Interviewer: The target is a TF-B3 domain-containing protein from Cucurbitaceae: MAVIQNIIGECSPPFVKQLMKTDVTESQGRLALHKEFVTRNLIPMFNRGENLKNGISVTVYDSEGREYDMIFKFWTSKLYVLTKSWNKFYKSNNLTRPGEFISVWMFRHVVNRKLCFAIMRGDAEQR

The starting binder is a nanobody: QVQLVESGGGVVQPGRSLRLSCAASGFSLRLWSMGWYRQAPGKQRELVASINPFLSSTNYADSVKGRFTISRDNSKNTMYLQMNSLKPEDTAVYYCAKSDGGFSRGDYAYWGQGTQVTVSS

This is the structural model for those sequences.
Amino acid sequence: MAVIQNIIGECSPPFVKQLMKTDVTESQGRLALHKEFVTRNLIPMFNRGENLKNGISVTVYDSEGREYDMIFKFWTSKLYVLTKSWNKFYKSNNLTRPGEFISVWMFRHVVNRKLCFAIMRGDAEQR
Amino acid sequence: QVQLVESGGGVVQPGRSLRLSCAASGFSLRLWSMGWYRQAPGKQRELVASINPFLSSTNYADSVKGRFTISRDNSKNTMYLQMNSLKPEDTAVYYCAKSDGGFSRGDYAYWGQGTQVTVSS
Repeated sequence: MAVIQNIIGECSPPFVKQLMKTDVTESQGRLALHKEFVTRNLIPMFNRGENLKNGISVTVYDSEGREYDMIFKFWTSKLYVLTKSWNKFYKSNNLTRPGEFISVWMFRHVVNRKLCFAIMRGDAEQR
Repeated sequence: QVQLVESGGGVVQPGRSLRLSCAASGFSLRLWSMGWYRQAPGKQRELVASINPFLSSTNYADSVKGRFTISRDNSKNTMYLQMNSLKPEDTAVYYCAKSDGGFSRGDYAYWGQGTQVTVSS
């Protein structure tokens, strides 16, 4: 757990999202991220060769420090999403009900230089 | 408007304890990396302790490990520094700081006014 603070480089501001039904529907398999958060706060952090059209392999950390391999991409010409292991993430974190809040950060891993996300359950002032 | 207000500084004898508080307003303290810095006369400001909103992880300067504890109370939007076994070398102005990235350990953009801690016999 203390190891993750040693790997965090440049980090985005937090984004608090209320989960939609489609974020926790197994057949969808993705978390949608708000366009303005992505374009204003995330895309400026990209290195050369990182683009959402082809998808970016990312590591996502939950509040227990578990790691999930995901793909960050622009999906169906409409949505910015995290996919691949999102179903596993939300089930393992008991985030199965729409309307719950999550807090999302993106950061640069200082050792392997990979883009990473940290996703924590809650925050509409203590959720 | 981000505001950080430190309190709890004072003059104490070596070996004693103090608890500093940092009351935050204008943002949710739990969502941002926060830190305590200190600046002794003639020295550069140095990180003393930081707390990361993710995983509740903490980091300490080697000179204070085992003696100082950073914590927070999210319901009061307040961060604390418990300073035990104080030494004359701990004499400094102590500042709380908020990062401008989520839980980055790097640049802190917002600072309080500082609170003086003096450890002398």

Where do they meet?

Designer: On target strands carrying Trp105, Phe107, Ala118 and Met120, and on a loop stretch that includes Ile8, Cys11 and Pro14. Numbering is sequential along each chain, with no antibody scheme. All structures and binding effects here are a model's plausible guesses, not measurements.

Interviewer: The first design changes binder Trp32 to Tyr in CDR1 and Phe103 to Tyr in CDR3. The tryptophan rests on target Pro13 and Pro14, the phenylalanine on Ile8 and Cys11. Is it predicted to bind more strongly?

Designer: Yes, it appears to, so it becomes the reference, the design we build on. Tyr32 keeps only Pro14. Tyr103 keeps both contacts and hydrogen-bonds to the target's Gln5 backbone. Its hydroxyl may help, but neither change is isolated.

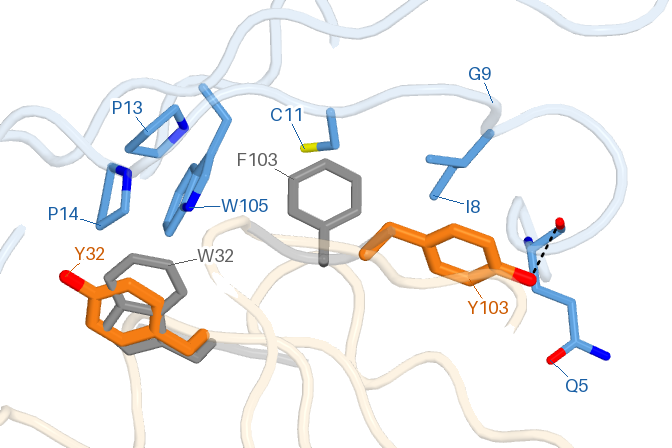
Trp32 to Tyr and Phe103 to Tyr, old side chains gray and new orange, with target residues including Gln5, Ile8 and Pro14 in blue. In every panel, a dashed line is a polar contact in that particular model; only those that persist from model to model count as bonds in the text.

Interviewer: Next come Leu29 to Phe in CDR1 and Asn52 to Phe in CDR2. Leu29 has no steady contact, and Asn52 grazes target Ile8. Is this a stronger predicted binder?

Designer: Yes, stronger, and both are kept. Phe29 still lacks a partner, while Phe52 settles against Ile8, plausibly a better hydrophobic match. The pose also shifts: binder Ser57 meets Ile8, while CDR3 loses contacts with Ile8 and Cys11. The credit is hard to assign.

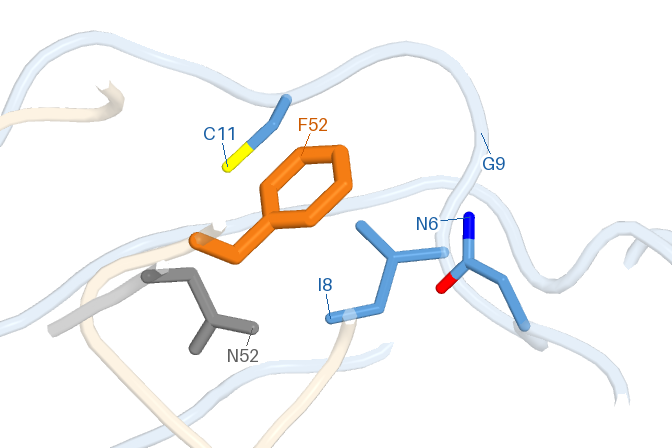
Asn52 to Phe, with target Asn6, Ile8, Gly9 and Cys11.

Interviewer: Binder Thr58 in CDR2 only brushes target Asn6. Would Thr58 to Ile bind better or worse?

Designer: Neither; the prediction is about the same, so the reference stays. Isoleucine brushes Asn6 too, suggesting the hydroxyl is dispensable.

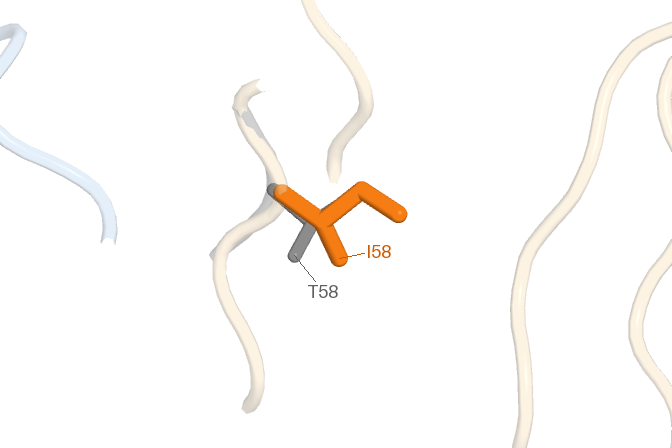
Thr58 to Ile, with no target residue close enough to draw.

Interviewer: Take Leu31 to Met with Phe54 to Leu. In CDR1, Leu31 lies against target Pro14, Val16 and Trp105, with a backbone hydrogen bond to Trp105. In CDR2, Phe54 contacts target Ile8, Cys11, Trp105, Phe107, Ala118 and Met120. Is stronger binding predicted?

Designer: No, it appears far weaker, and the pair is dropped. The binder cannot be placed reliably, leaving no contacts to interpret. Disturbing two hydrophobic anchors together may be too much.

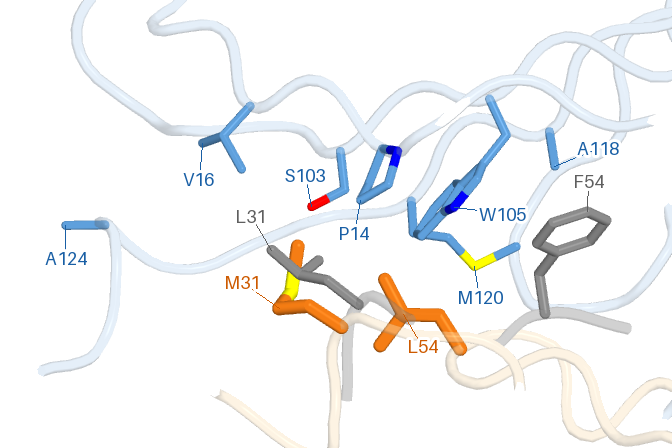
Leu31 to Met and Phe54 to Leu, with target Pro14, Val16, Trp105 and Met120.

Interviewer: Is Leu31 to Thr alone, at that same Pro14, Val16 and Trp105 patch, a stronger binder than the reference?

Designer: No, far weaker in the model. Threonine only skims target Pro14, Ser103 and Trp105, without the backbone hydrogen bond. It is probably too short and polar for this patch, and leucine stays.

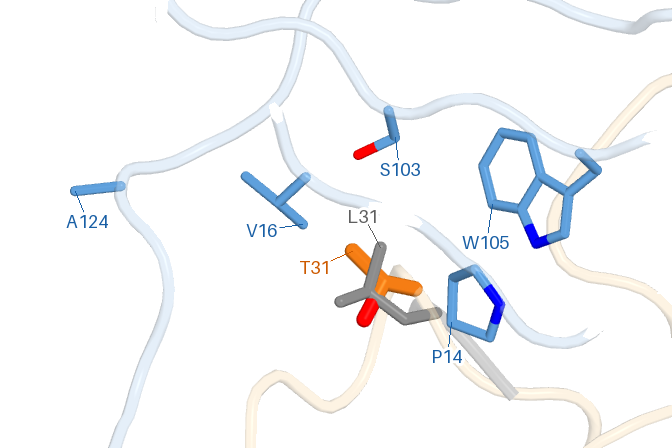
Leu31 to Thr, with target Pro14, Val16, Ser103 and Trp105.

Interviewer: Binder Phe52 leans on target Ile8. Would Phe52 to Met do better or worse?

Designer: Predicted binding is about the same, so phenylalanine remains. Methionine reaches Ile8 and Cys11, and binder Tyr103 gains target Glu10. A flexible hydrophobic chain apparently substitutes for the ring.

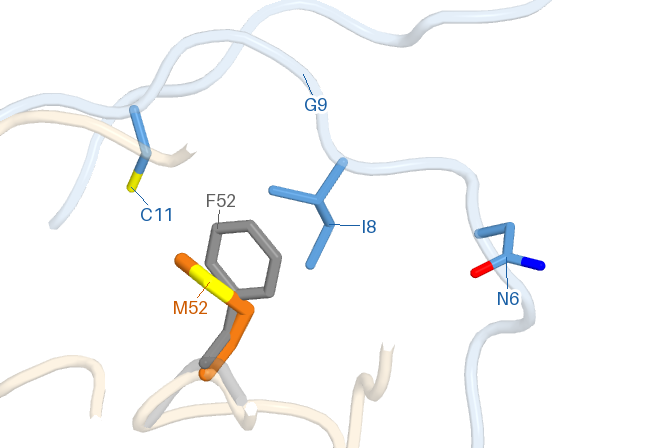
Phe52 to Met, with target Asn6, Ile8, Gly9 and Cys11.

Interviewer: Now Phe54 to Leu comes with Asn59 to Ser, also in CDR2. Phe54 fills the hydrophobic patch around target Trp105, and Asn59 grazes target Asn6. Is this predicted to bind more strongly?

Designer: No, it appears weaker, and neither is kept. Leu54 retains target Trp105, Ala118 and Met120 and adds Ser63, but loses Ile8, Cys11 and Phe107. Ser59 still grazes Asn6, and binder Phe52 picks up Cys11 and Trp105. Losing the ring is the likelier cause, though it isn't isolated.

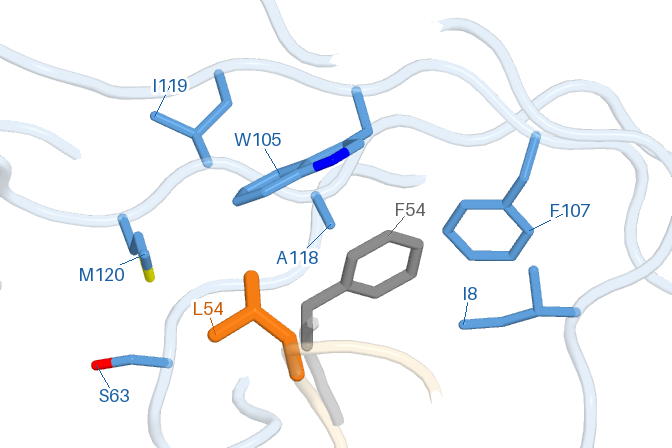
Phe54 to Leu, with target Ile8, Ser63, Trp105, Phe107 and Met120.

Interviewer: Pro53 in CDR2 sits against target Trp105. Is Pro53 to Lys a stronger binder?

Designer: No, it is predicted to be far weaker, with no dependable placement, so proline stays. It may both shape the loop and suit the flat tryptophan ring better than a flexible, charged lysine does.

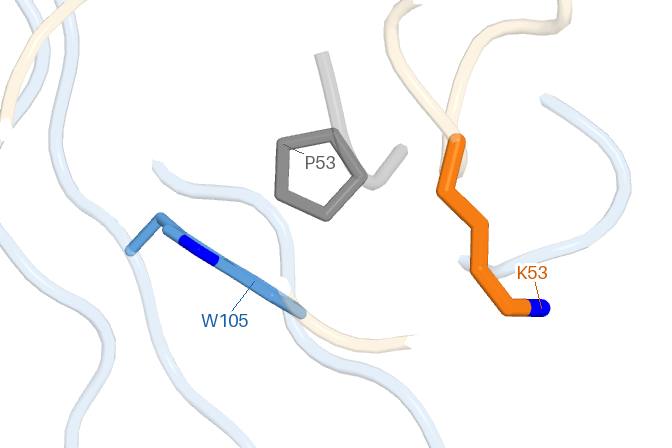
Pro53 to Lys, with target Trp105.

Interviewer: Binder Phe54 spans the target from Ile8 and Cys11 to the strands. Would Phe54 to Tyr bind better or worse?

Designer: Neither, by prediction, and the reference holds. Tyrosine keeps every partner except Cys11, while binder Ser57 loses Ile8. The shared aromatic ring probably preserves the fit.

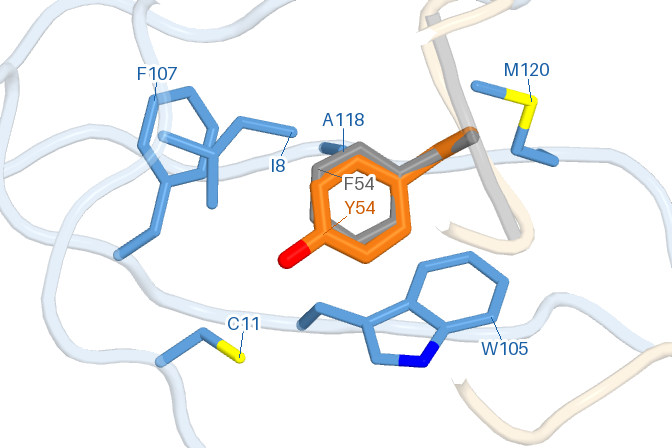
Phe54 to Tyr, with target Ile8, Cys11, Trp105, Phe107 and Met120.

Interviewer: Ser28 in CDR1 just reaches target Arg127. Is Ser28 to Thr predicted to bind more strongly?

Designer: No, it appears comparable and isn't adopted. Threonine grazes target Glu125 instead, so this position seems peripheral.

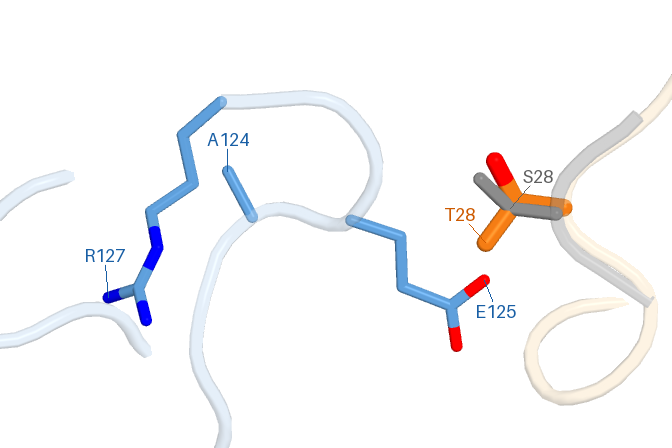
Ser28 to Thr, with target Ala124, Glu125 and Arg127.

Interviewer: Consider Phe54 to Pro with Ser104 to Asn. Phe54 covers the hydrophobic patch, and Ser104 in CDR3 rests on target Glu10. Is that a stronger binder?

Designer: No, computed binding is far weaker, and both are discarded. Pro54 keeps only Ile8, Trp105 and Ala118, and Asn104 hardly reaches Glu10. Binder Leu31 loses its hydrogen bond, and Phe52 loses Ile8. Proline may underfill the patch and distort the loop, though asparagine could contribute.

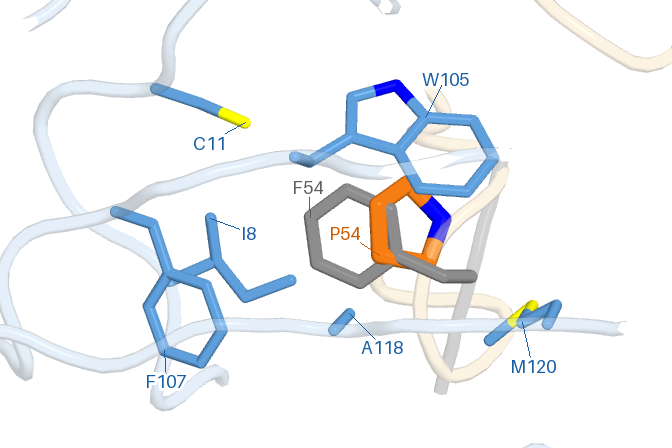
Phe54 to Pro, with target Ile8, Trp105, Phe107, Ala118 and Met120.

Interviewer: Back to binder Thr58, which brushes target Asn6. Would Thr58 to Gly be better or worse?

Designer: Worse than the reference in predicted binding, so threonine stays. Glycine skims target Gln5, and binder Ser57 loses Ile8. Since isoleucine is tolerated, a branched side chain may steady this backbone.

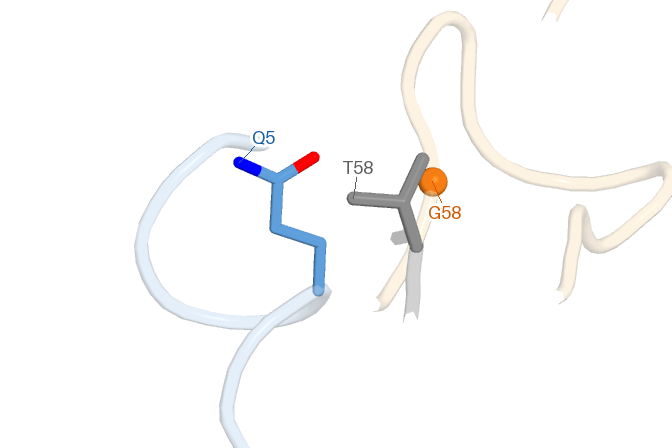
Thr58 to Gly, with target Gln5.

Interviewer: What about Ser33 to Asn in CDR1 with Ser57 to Gly in CDR2? Ser33 has no stable contact, while Ser57 lies against target Ile8. Is stronger binding predicted?

Designer: Yes, it appears stronger, and this is the new reference. Asn33 only grazes target Cys11, and Gly57 Ile4 and Ile8. Elsewhere, binder Thr58 gains a backbone hydrogen bond with Ile4, Phe52 meets Cys11, and Arg30 meets target Gln126. Glycine may let the backbones approach, but the changes aren't separated.

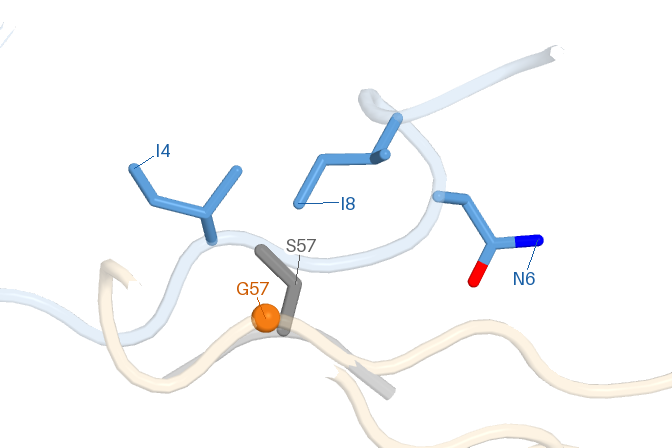
Ser57 to Gly, with target Ile4, Asn6 and Ile8.

Interviewer: Binder Ser104 now touches target Glu10 only lightly. Is Ser104 to Gly a stronger binder?

Designer: Yes, stronger in the model, and it carries forward. The Glu10 contact stays faint, while neighboring Tyr103 trades target Pro44 and Met45 for Gly9. Glycine's flexibility may let CDR3 settle differently.

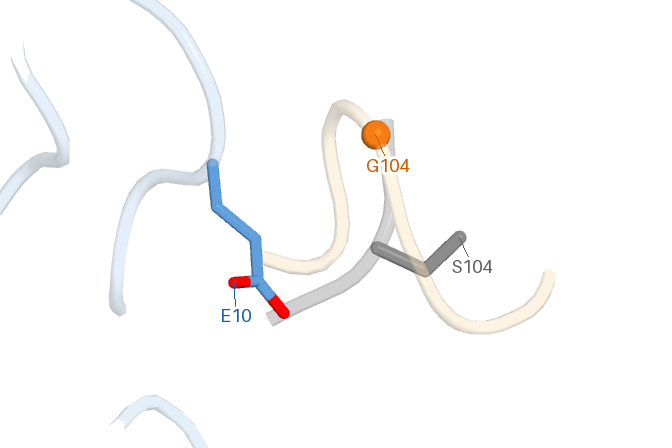
Ser104 to Gly, with target Glu10.

Interviewer: Arg30 in CDR1 has no steady partner in this reference. Would Arg30 to Ser bind better or worse?

Designer: Neither; expected binding is about the same, and arginine stays. Serine finds no partner either, so the charge seems unnecessary here.

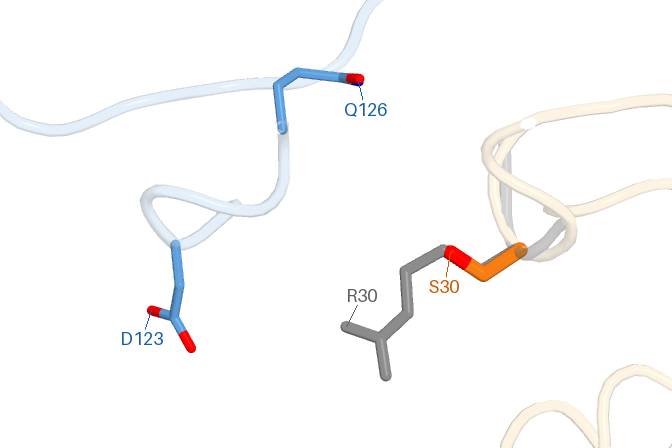
Arg30 to Ser, with target Asp123 and Gln126.

Interviewer: Binder Asn33 also lacks a consistent contact now. Is Asn33 to Val predicted to bind more strongly?

Designer: Yes, it appears to, and it is kept. Valine just reaches target Cys11, while binder Leu55 loses target Ile4. These contacts don't explain the gain.

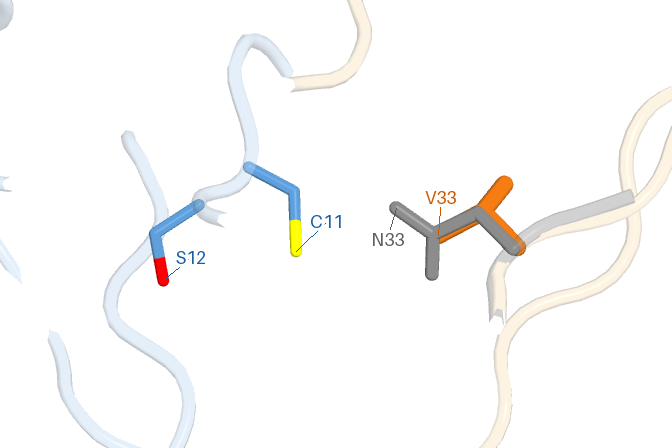
Asn33 to Val, with target Cys11 and Ser12.

Interviewer: Which design is best overall?

Designer: That one, predicted to bind far better than the start. It carries Phe29, Tyr32, Val33, Phe52, Gly57, Tyr103 and Gly104: QVQLVESGGGVVQPGRSLRLSCAASGFSFRLYVMGWYRQAPGKQRELVASIFPFLSGTNYADSVKGRFTISRDNSKNTMYLQMNSLKPEDTAVYYCAKSDGGYGRGDYAYWGQGTQVTVSS

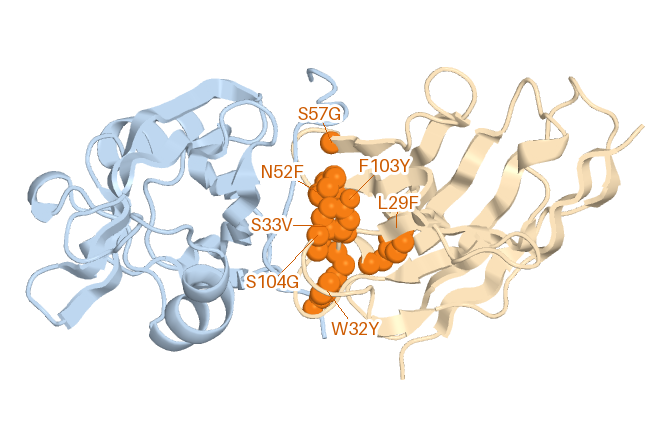
The final complex, target pale blue and binder pale orange, with side chains that differ from the start as orange spheres.

Interviewer: So what does this target want from a binder?

Designer: The predictions favor a hydrophobic core around target Trp105: leucine at binder position 31, proline at 53 and an aromatic ring at 54. Beside it, phenylalanine or methionine at 52 covers target Ile8 and Cys11.

They also favor a close fit along the target's loop. In the confidently modelled final interface, binder Thr58, Asn59 and Tyr60 form backbone-mediated hydrogen bonds with target Ile4, Asn6 and Ile8. Binder Tyr103 pairs its backbone with target Cys11, and binder Arg105 forms a salt bridge with target Glu10. Glycine at 104 and valine at 33 each help, and glycine at 57 may too.

The predictions argue against a short polar residue at 31, lysine at 53, glycine at 58 and probably losing the ring at 54, though that loss only occurs alongside other changes.